Minibinder mutations against a winged helix-turn-helix domain-containing protein from Microbacteriaceae

The target is a winged helix-turn-helix domain-containing protein from Microbacteriaceae, and the binder is a 65-residue minibinder.

Target sequence: MHDAISGTSRLITLRFLLENPGSTRTQLVEGSGLTPSTARIVLRELEELGYVEADVTGDRNGRPVHYAARRDVLTDDLTAFVAWMLR

Starting binder sequence: SEEAAELYAIFKEAFRKKASTYKPNIRFEVLSDILYYIIVEGADDPDDELFRRILRVLEEVKARQ

Predicted structure:
């Protein structure tokens, strides 16, 4: 329908990269069922938030950029978020 | 499991309270969705460090009130 980012797309991306660190965008698309355009947008969004890191900045089609989820950043942020929510 | 369902209910109620007070942003959405996923899926991987840290916080809340 349209390429709006959904919570499911973000979860799929983070789960995939936690399980397969160093994957390319193509590997994410092939392993997850996300569309290429959704994968590109989600990876950019998660990188901007600090939850995903790339080995090079400026991901480009056909260029072998490797992504990994930042488990340490996710853990710290989730722990603080839960503590804040449950106060 | 029973523990997972109980933790989800606690988290869901806390989330509703905070969401009614503060306007969500993209970080809030991402973190809340991840937390839901961990609670639902984390029962299958109890050794995951992220899952363990979340459980510790939730247990502290249950012990307090």
């Amino acid at each position: 329908m349209h390429d709006a980012i959904s919570g499911t797309s973000r979860l799929i991306t983070l789960r995939f990269l936690l399980e397969n660190p160093g994957s390319t965008r193509t590997q994410l698309v092939e392993g997850s069922g996300l569309t290429p355009s959704t994968a590109r947008i989600v990876l950019r969004e998660l990188e901007e938030l600090g939850y995903v890191e790339a080995d090079v900045t400026g991901d480009r089609n056909g260029r072998p950029v490797h992504y990994a989820a930042r488990r340490d950043v996710l853990t710290d942020d989730l722990t603080a978020f839960v503590a804040w929510m449950l106060r | 499991s029973e523990e997972a369902a109980e933790l989800y209910a606690i988290f869901k109620e806390a989330f509703r309270k905070k969401a009614s007070t503060y306007k969500p942003n993209i970080r809030f959405e991402v973190l809340s969705d991840i937390l839901y996923y961990i609670i639902v899926e984390g029962a299958d991987d109890p050794d995951d460090e992220l899952f363990r840290r979340i459980l510790r916080v939730l247990e502290e809340v249950k012990a307090r009130q």

Both the structures and the effects described here were computed with a prediction model, not measured, and real binding may differ.

The first design carried p.Lys18Arg/p.Arg27Asn/p.Phe28Leu, and it was predicted to bind worse than the starting design, which remained the best design so far. Lys18, on the binder's first helix, had hydrogen-bonded to the backbone of target Trp84 and lain against Trp84 and Met85. On the second helix, Arg27 had paired with target Asp77 and hydrogen-bonded to Tyr51 and the Leu49 backbone, while Phe28 had packed against Phe81 and Trp84. The model could not place the new side chains with confidence. Asn is shorter than Arg and uncharged, so losing the pairing with Asp77 may have contributed, but the three mutations cannot be separated.

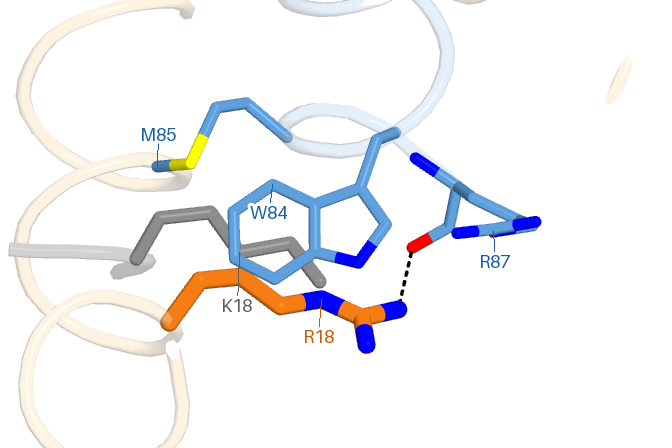
Close-up of p.Lys18Arg near target residues Trp84, Met85 and Arg87, with the old side chain gray, the new one orange and the target's residues blue. Dashes in these pictures mark polar contacts in a single prediction; some don't hold up in repeat predictions, and the text doesn't count them.

Next came p.Phe11Gly/p.Lys18Leu/p.Leu50Gln, a design computed to be unfavorable, so the starting design stayed in place. Phe11, on helix 1, had packed on target Met85, and Leu50, on helix 3, had packed on target Thr75 and Leu78. Lys18 had the Trp84 and Met85 contacts already described. Again the model gave no reliable placement for the replacements. Gly has no side chain to cover Met85, and Gln is more polar than Leu beside Leu78; either could have hurt, as could the loss of the Lys18 charge.

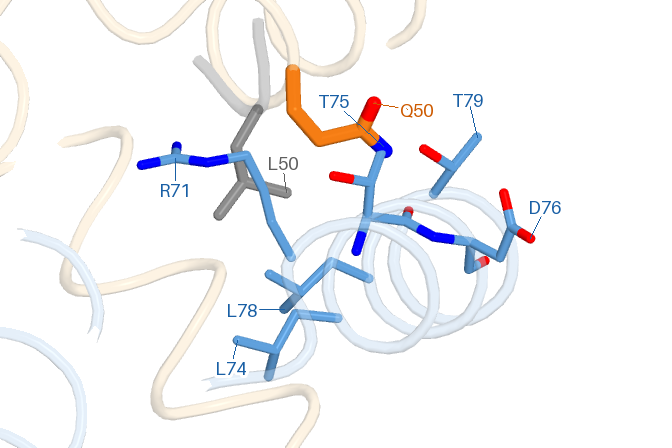
Close-up of p.Leu50Gln, laid onto the earlier design's pose, near target residues Arg71, Leu74, Thr75, Asp76, Leu78 and Thr79.

The third design combined p.Arg27Lys/p.Ile34Leu, both on helix 2. It was predicted to bind better and became the best design so far. Lys27 kept the salt bridge to target Asp77 and still lay against Tyr51, though the hydrogen bonds to Tyr51 and the Leu49 backbone were gone. Leu34 kept its contact with target Leu78 but no longer packed on Leu11 or Leu14. Since contacts were mostly lost, they do not explain the gain; what can be said is that the positive charge facing Asp77 was preserved.

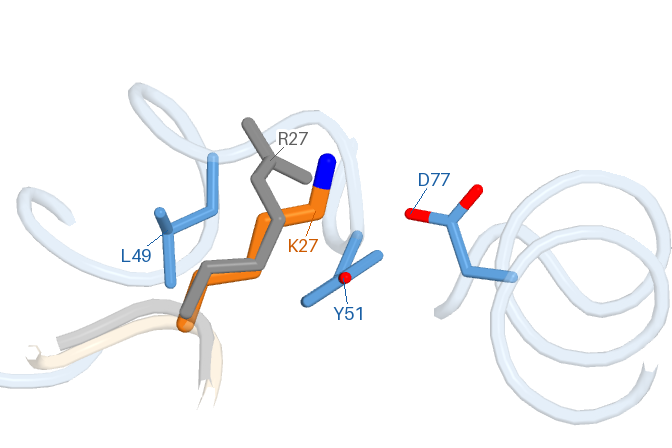
Close-up of p.Arg27Lys near target residues Leu49, Tyr51 and Asp77.

On that background, p.Ile10Arg/p.Leu58Met was computed to be essentially neutral, and the mutations were not kept. Residue 10, on helix 1, brushed target Leu86 lightly both before and after. Met58, on helix 3, packed more firmly on Leu86 than Leu58 had. Any benefit from that contact was small or was offset elsewhere, perhaps by placing a charged Arg near a hydrophobic residue.

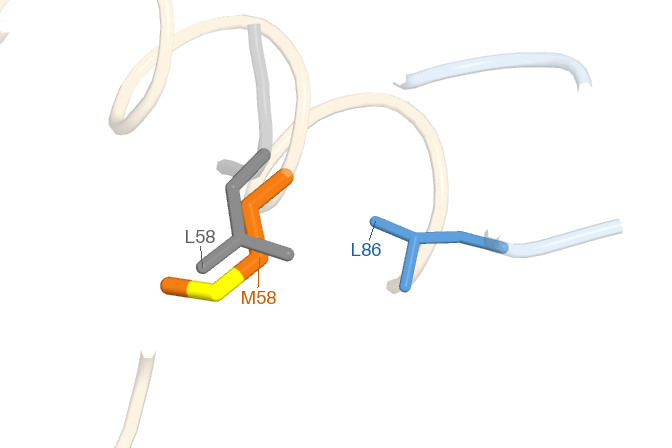
Close-up of p.Leu58Met near target residue Leu86.

The design with p.Phe15Ala/p.Leu31Met was also predicted to bind about as well as the best design so far, which was left unchanged. Phe15, on helix 1, had packed on target Met85, and the much smaller Ala15 only grazed it. On helix 2, Met31 kept Leu31's contacts with target Asp77, Leu78 and Phe81 and added Tyr51. The gain at one position may have balanced the loss at the other, but the pair does not prove it.

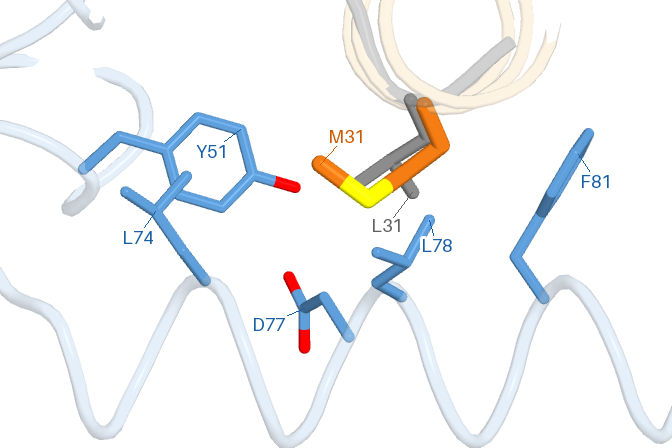
Close-up of p.Leu31Met near target residues Tyr51, Leu74, Asp77, Leu78 and Phe81.

A single mutation followed, p.Glu29Gln on helix 2, with no clear change computed, so Glu29 was retained. Glu29 had formed a salt bridge with target Arg10; Gln29 made a hydrogen bond to the same residue instead. An uncharged polar side chain therefore seems able to stand in for the acidic one here.

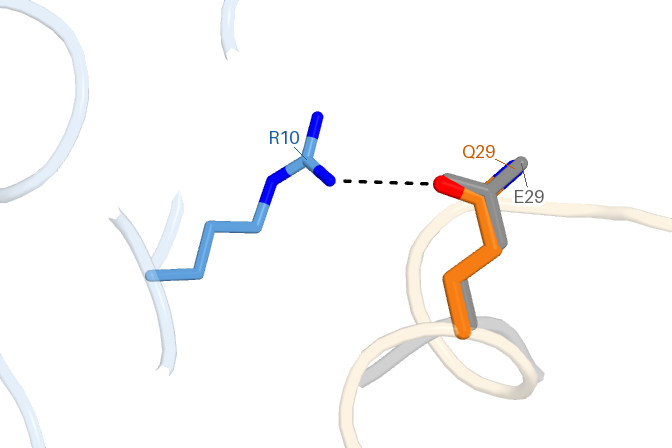
Close-up of p.Glu29Gln near target residue Arg10.

The seventh design, p.Leu35His/p.Leu58Ala, was predicted to bind worse and was set aside. His35, on helix 2, still packed on target Phe81 and Val82 and even reached Met85, while Ala58 touched Leu86 as lightly as Leu58 had. Contacts alone therefore do not account for the drop. One plausible reason is polarity: His is a less natural partner than Leu for this hydrophobic patch. The smaller side chain at position 58 may also have mattered.

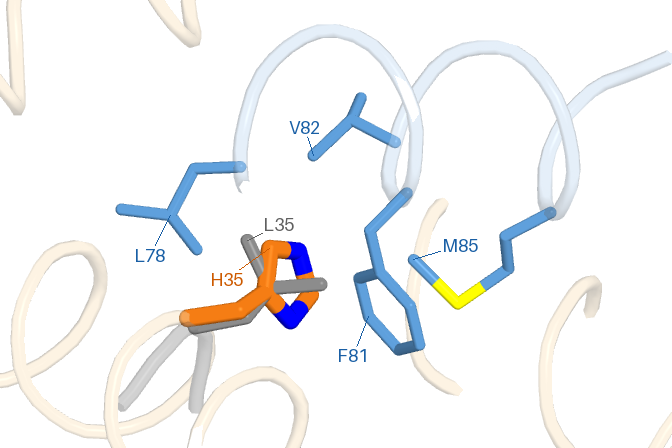
Close-up of p.Leu35His near target residues Leu78, Phe81, Val82 and Met85.

With p.Phe11Ile/p.Asp33Leu, the computed effect was again close to nothing, and the best design so far stood. Ile11 kept contact with target Met85 and Leu86 but lost Val82. On helix 2, Asp33 had only skimmed target Gly7 and Leu11, whereas Leu33 packed on Gly7. Ile is smaller than Phe but still hydrophobic, which may be why this swap was tolerated.

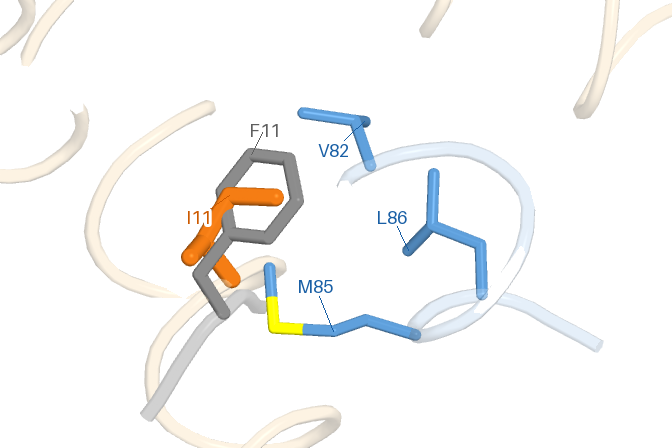
Close-up of p.Phe11Ile near target residues Val82, Met85 and Leu86.

The design bearing p.Lys18Leu/p.Val57Thr was computed to be unfavorable and was not carried forward. Leu18 still packed on target Trp84 and Met85, but it could not make the hydrogen bond to the Trp84 backbone that Lys18 had made. Thr57, on helix 3, kept Val57's contacts with target Thr79 and Val82. The lost hydrogen bond is a reasonable suspect, although the more polar Thr could share the blame.

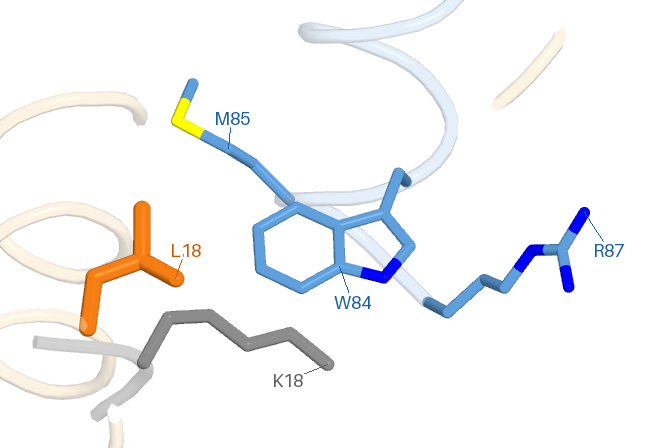
Close-up of p.Lys18Leu near target residues Trp84, Met85 and Arg87.

Three mutations came together in p.Lys17Arg/p.Ala43Gly/p.Leu50Met, and this design was predicted to bind better, replacing the best design so far. Positions 17 (helix 1) and 43 (helix 2) had no steady contact with the target before or after. On helix 3, Leu50 had only lightly touched target Arg71 and Thr75, while Met50 packed on Leu18 and Thr75. Met's long, hydrophobic side chain may have helped, but the credit cannot be assigned to it alone.

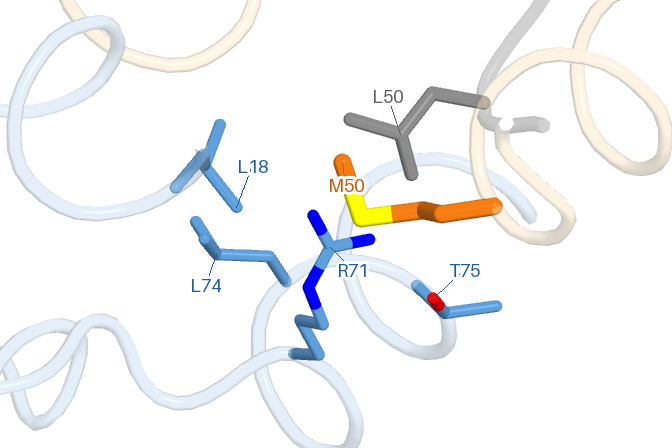
Close-up of p.Leu50Met near target residues Leu18, Arg71, Leu74 and Thr75.

Then p.Tyr22Trp/p.Tyr37Glu was predicted to bind worse, so both tyrosines stayed. Tyr22, in a loop, had grazed target Trp84, and Trp22 lost even that. Tyr37, on helix 2, had packed on target Leu11 and Arg15 and hydrogen-bonded to Glu19. Glu37 gained a salt bridge with Arg15 but dropped the bond to Glu19, whose like charge may have made an acidic residue unwelcome.

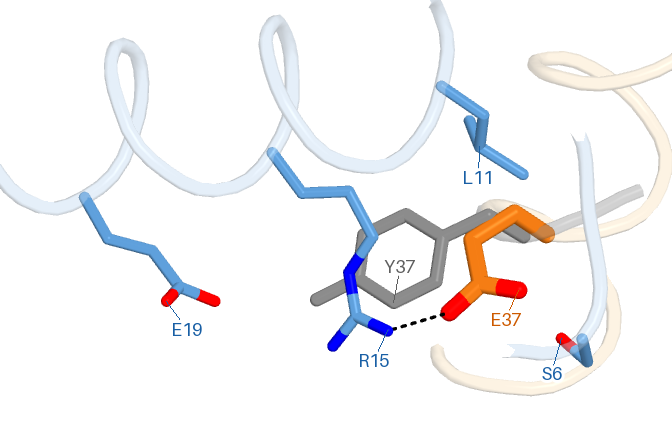
Close-up of p.Tyr37Glu near target residues Ser6, Leu11, Arg15 and Glu19.

For p.Phe51Tyr/p.Val61Thr, both on helix 3, the prediction was roughly level with the best design so far, which did not change. Residue 51 had no steady target contact in either form. Thr61 still packed on target Leu86, as Val61 had. The two side chains are similar in size, which may explain why the added polarity cost little.

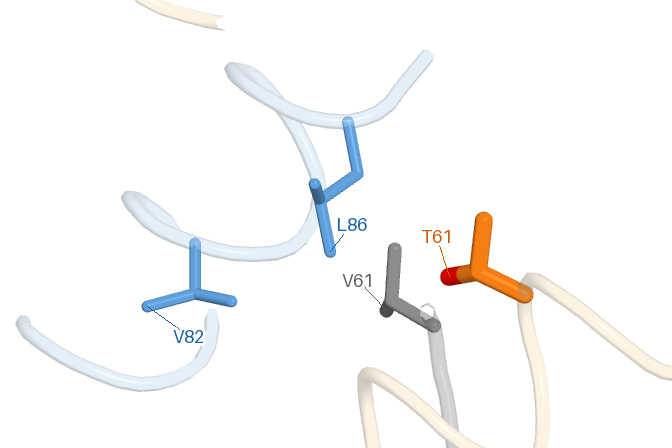
Close-up of p.Val61Thr near target residues Val82 and Leu86.

The design p.Phe11Met/p.Lys18Leu was computed to be unfavorable and was dropped. Met11 lost the steady contact that Phe11 had made with target Met85. Leu18 kept Trp84 but lost both Met85 and the hydrogen bond to the Trp84 backbone. Either loss at this end of helix 1 could have weakened the predicted binding.

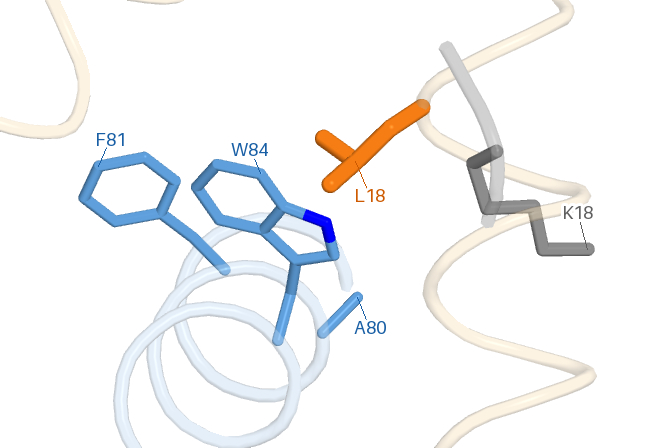
Close-up of p.Lys18Leu, with the old binder laid onto the new pose, near target residues Ala80, Phe81 and Trp84.

The pair p.Glu29Gln/p.Leu58Val was predicted to bind better and became the best design so far. Gln29 again replaced the salt bridge to target Arg10 with a hydrogen bond. Val58 shifted its packing from target Val82 to Leu86. Because p.Glu29Gln alone had been about neutral on an earlier background, the compact, hydrophobic Val58 is the likelier contributor, though a combined effect is possible.

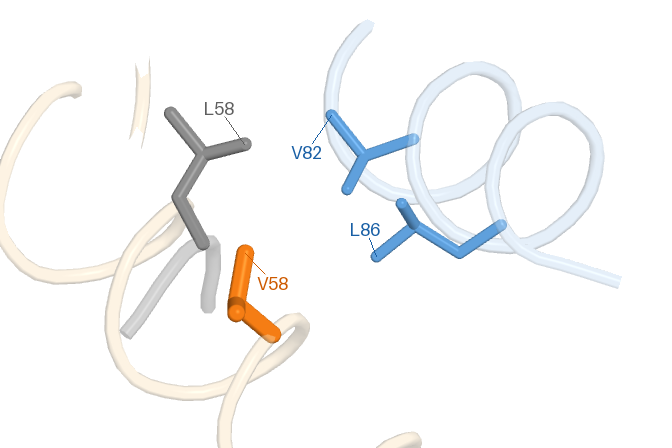
Close-up of p.Leu58Val near target residues Val82 and Leu86.

In p.Lys18Val/p.Lys27Trp, the computed change was negligible, and neither mutation was adopted. Val18 still packed on target Trp84 and Met85 without the hydrogen bond to the Trp84 backbone. Trp27 gave up the salt bridge to Asp77 but hydrogen-bonded to Tyr51 and packed on Phe81. New aromatic contact may have compensated for the lost polar ones.

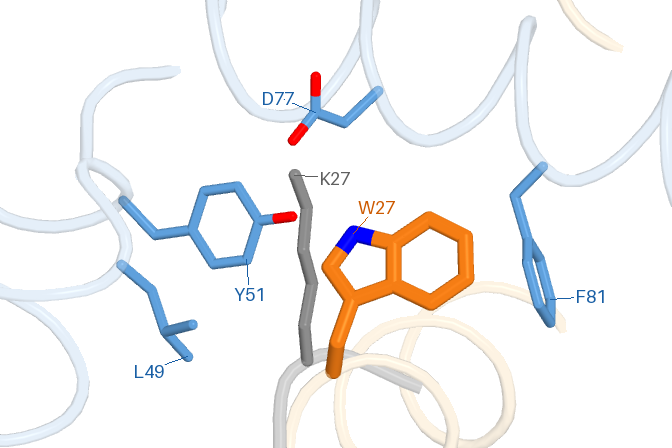
Close-up of p.Lys27Trp near target residues Leu49, Tyr51, Asp77 and Phe81.

Another single mutation, p.Arg53Phe on helix 3, was computed to be favorable, and it was carried forward. Arg53 had packed on target Thr75 and Thr79 and formed a salt bridge with Asp76. Phe53 kept only the Thr75 contact. The gain belongs to this mutation, but its direct contacts do not explain it; an aromatic, hydrophobic residue may simply suit this spot better than a charged one.

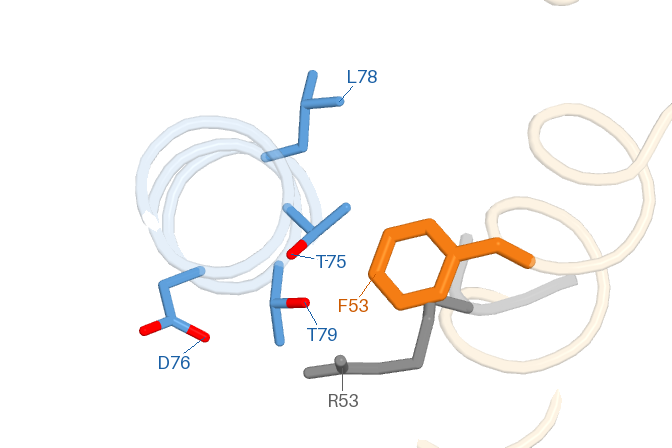
Close-up of p.Arg53Phe near target residues Thr75, Asp76, Leu78 and Thr79.

The seventeenth design, p.Gln29Lys/p.Leu31Ala, was predicted to bind worse, leaving the best design so far intact. Lys29 lost the hydrogen bond to target Arg10 and barely met it, as expected for two positive charges. Ala31 kept Phe81 but lost Asp77 and Leu78, consistent with its smaller size. Both changes look harmful, yet their shares cannot be divided.

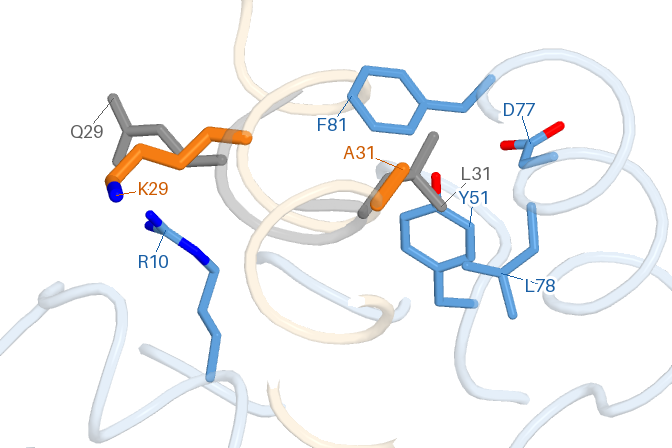
Close-up of p.Leu31Ala and p.Gln29Lys near target residues Arg10, Tyr51, Asp77, Leu78 and Phe81.

The overall best was therefore the design with p.Arg53Phe added, predicted to bind far better than the starting design. It differs from the start by p.Lys17Arg/p.Arg27Lys/p.Glu29Gln/p.Ile34Leu/p.Ala43Gly/p.Leu50Met/p.Arg53Phe/p.Leu58Val.

Final binder sequence: SEEAAELYAIFKEAFRRKASTYKPNIKFQVLSDLLYYIIVEGGDDPDDEMFRFILRVVEEVKARQ

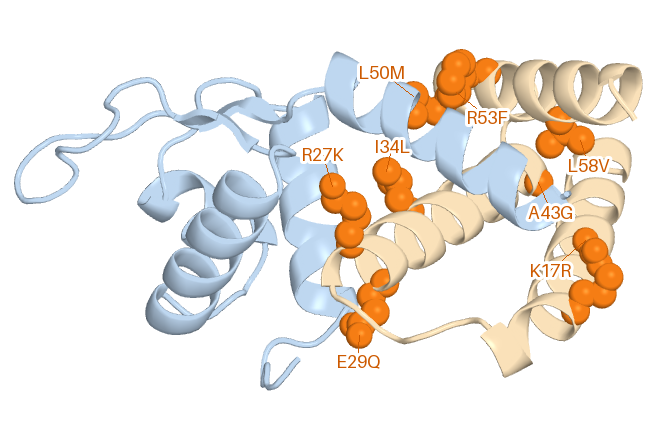
The whole final complex, with the target pale blue, the binder pale orange and the side chains that differ from the start shown as orange spheres.

Taken together, the predictions favor a binder that covers the target's hydrophobic surface around Leu78, Phe81, Val82, Met85 and Leu86 and places polar groups at its edges. Binder positions 11, 31, 35, 57, 58 and 61 carry much of that hydrophobic contact. Position 11 tolerated Ile, while Gly and Met appeared only in losing combinations. Position 31 accepted Met, but Ala was part of a worse design. At position 58, Val came with a gain, Met was neutral and Ala came with a loss, always alongside another mutation. Near target Thr75, Phe53 is the clearest single improvement, and Met50 arrived in a favorable group.

At the edges, Lys27 opposite target Asp77 and Gln29 opposite Arg10 suit the predicted interface, and Tyr37 looks preferable to Glu near Arg15 and Glu19. Lys18 is worth keeping for its bond to the Trp84 backbone: Leu there appeared only in worse designs, though Val was tolerated beside Trp27. The predictions advise against a positive charge facing Arg10, and they give reason for caution about shrinking large hydrophobic side chains or putting polar ones in the middle of the hydrophobic patch.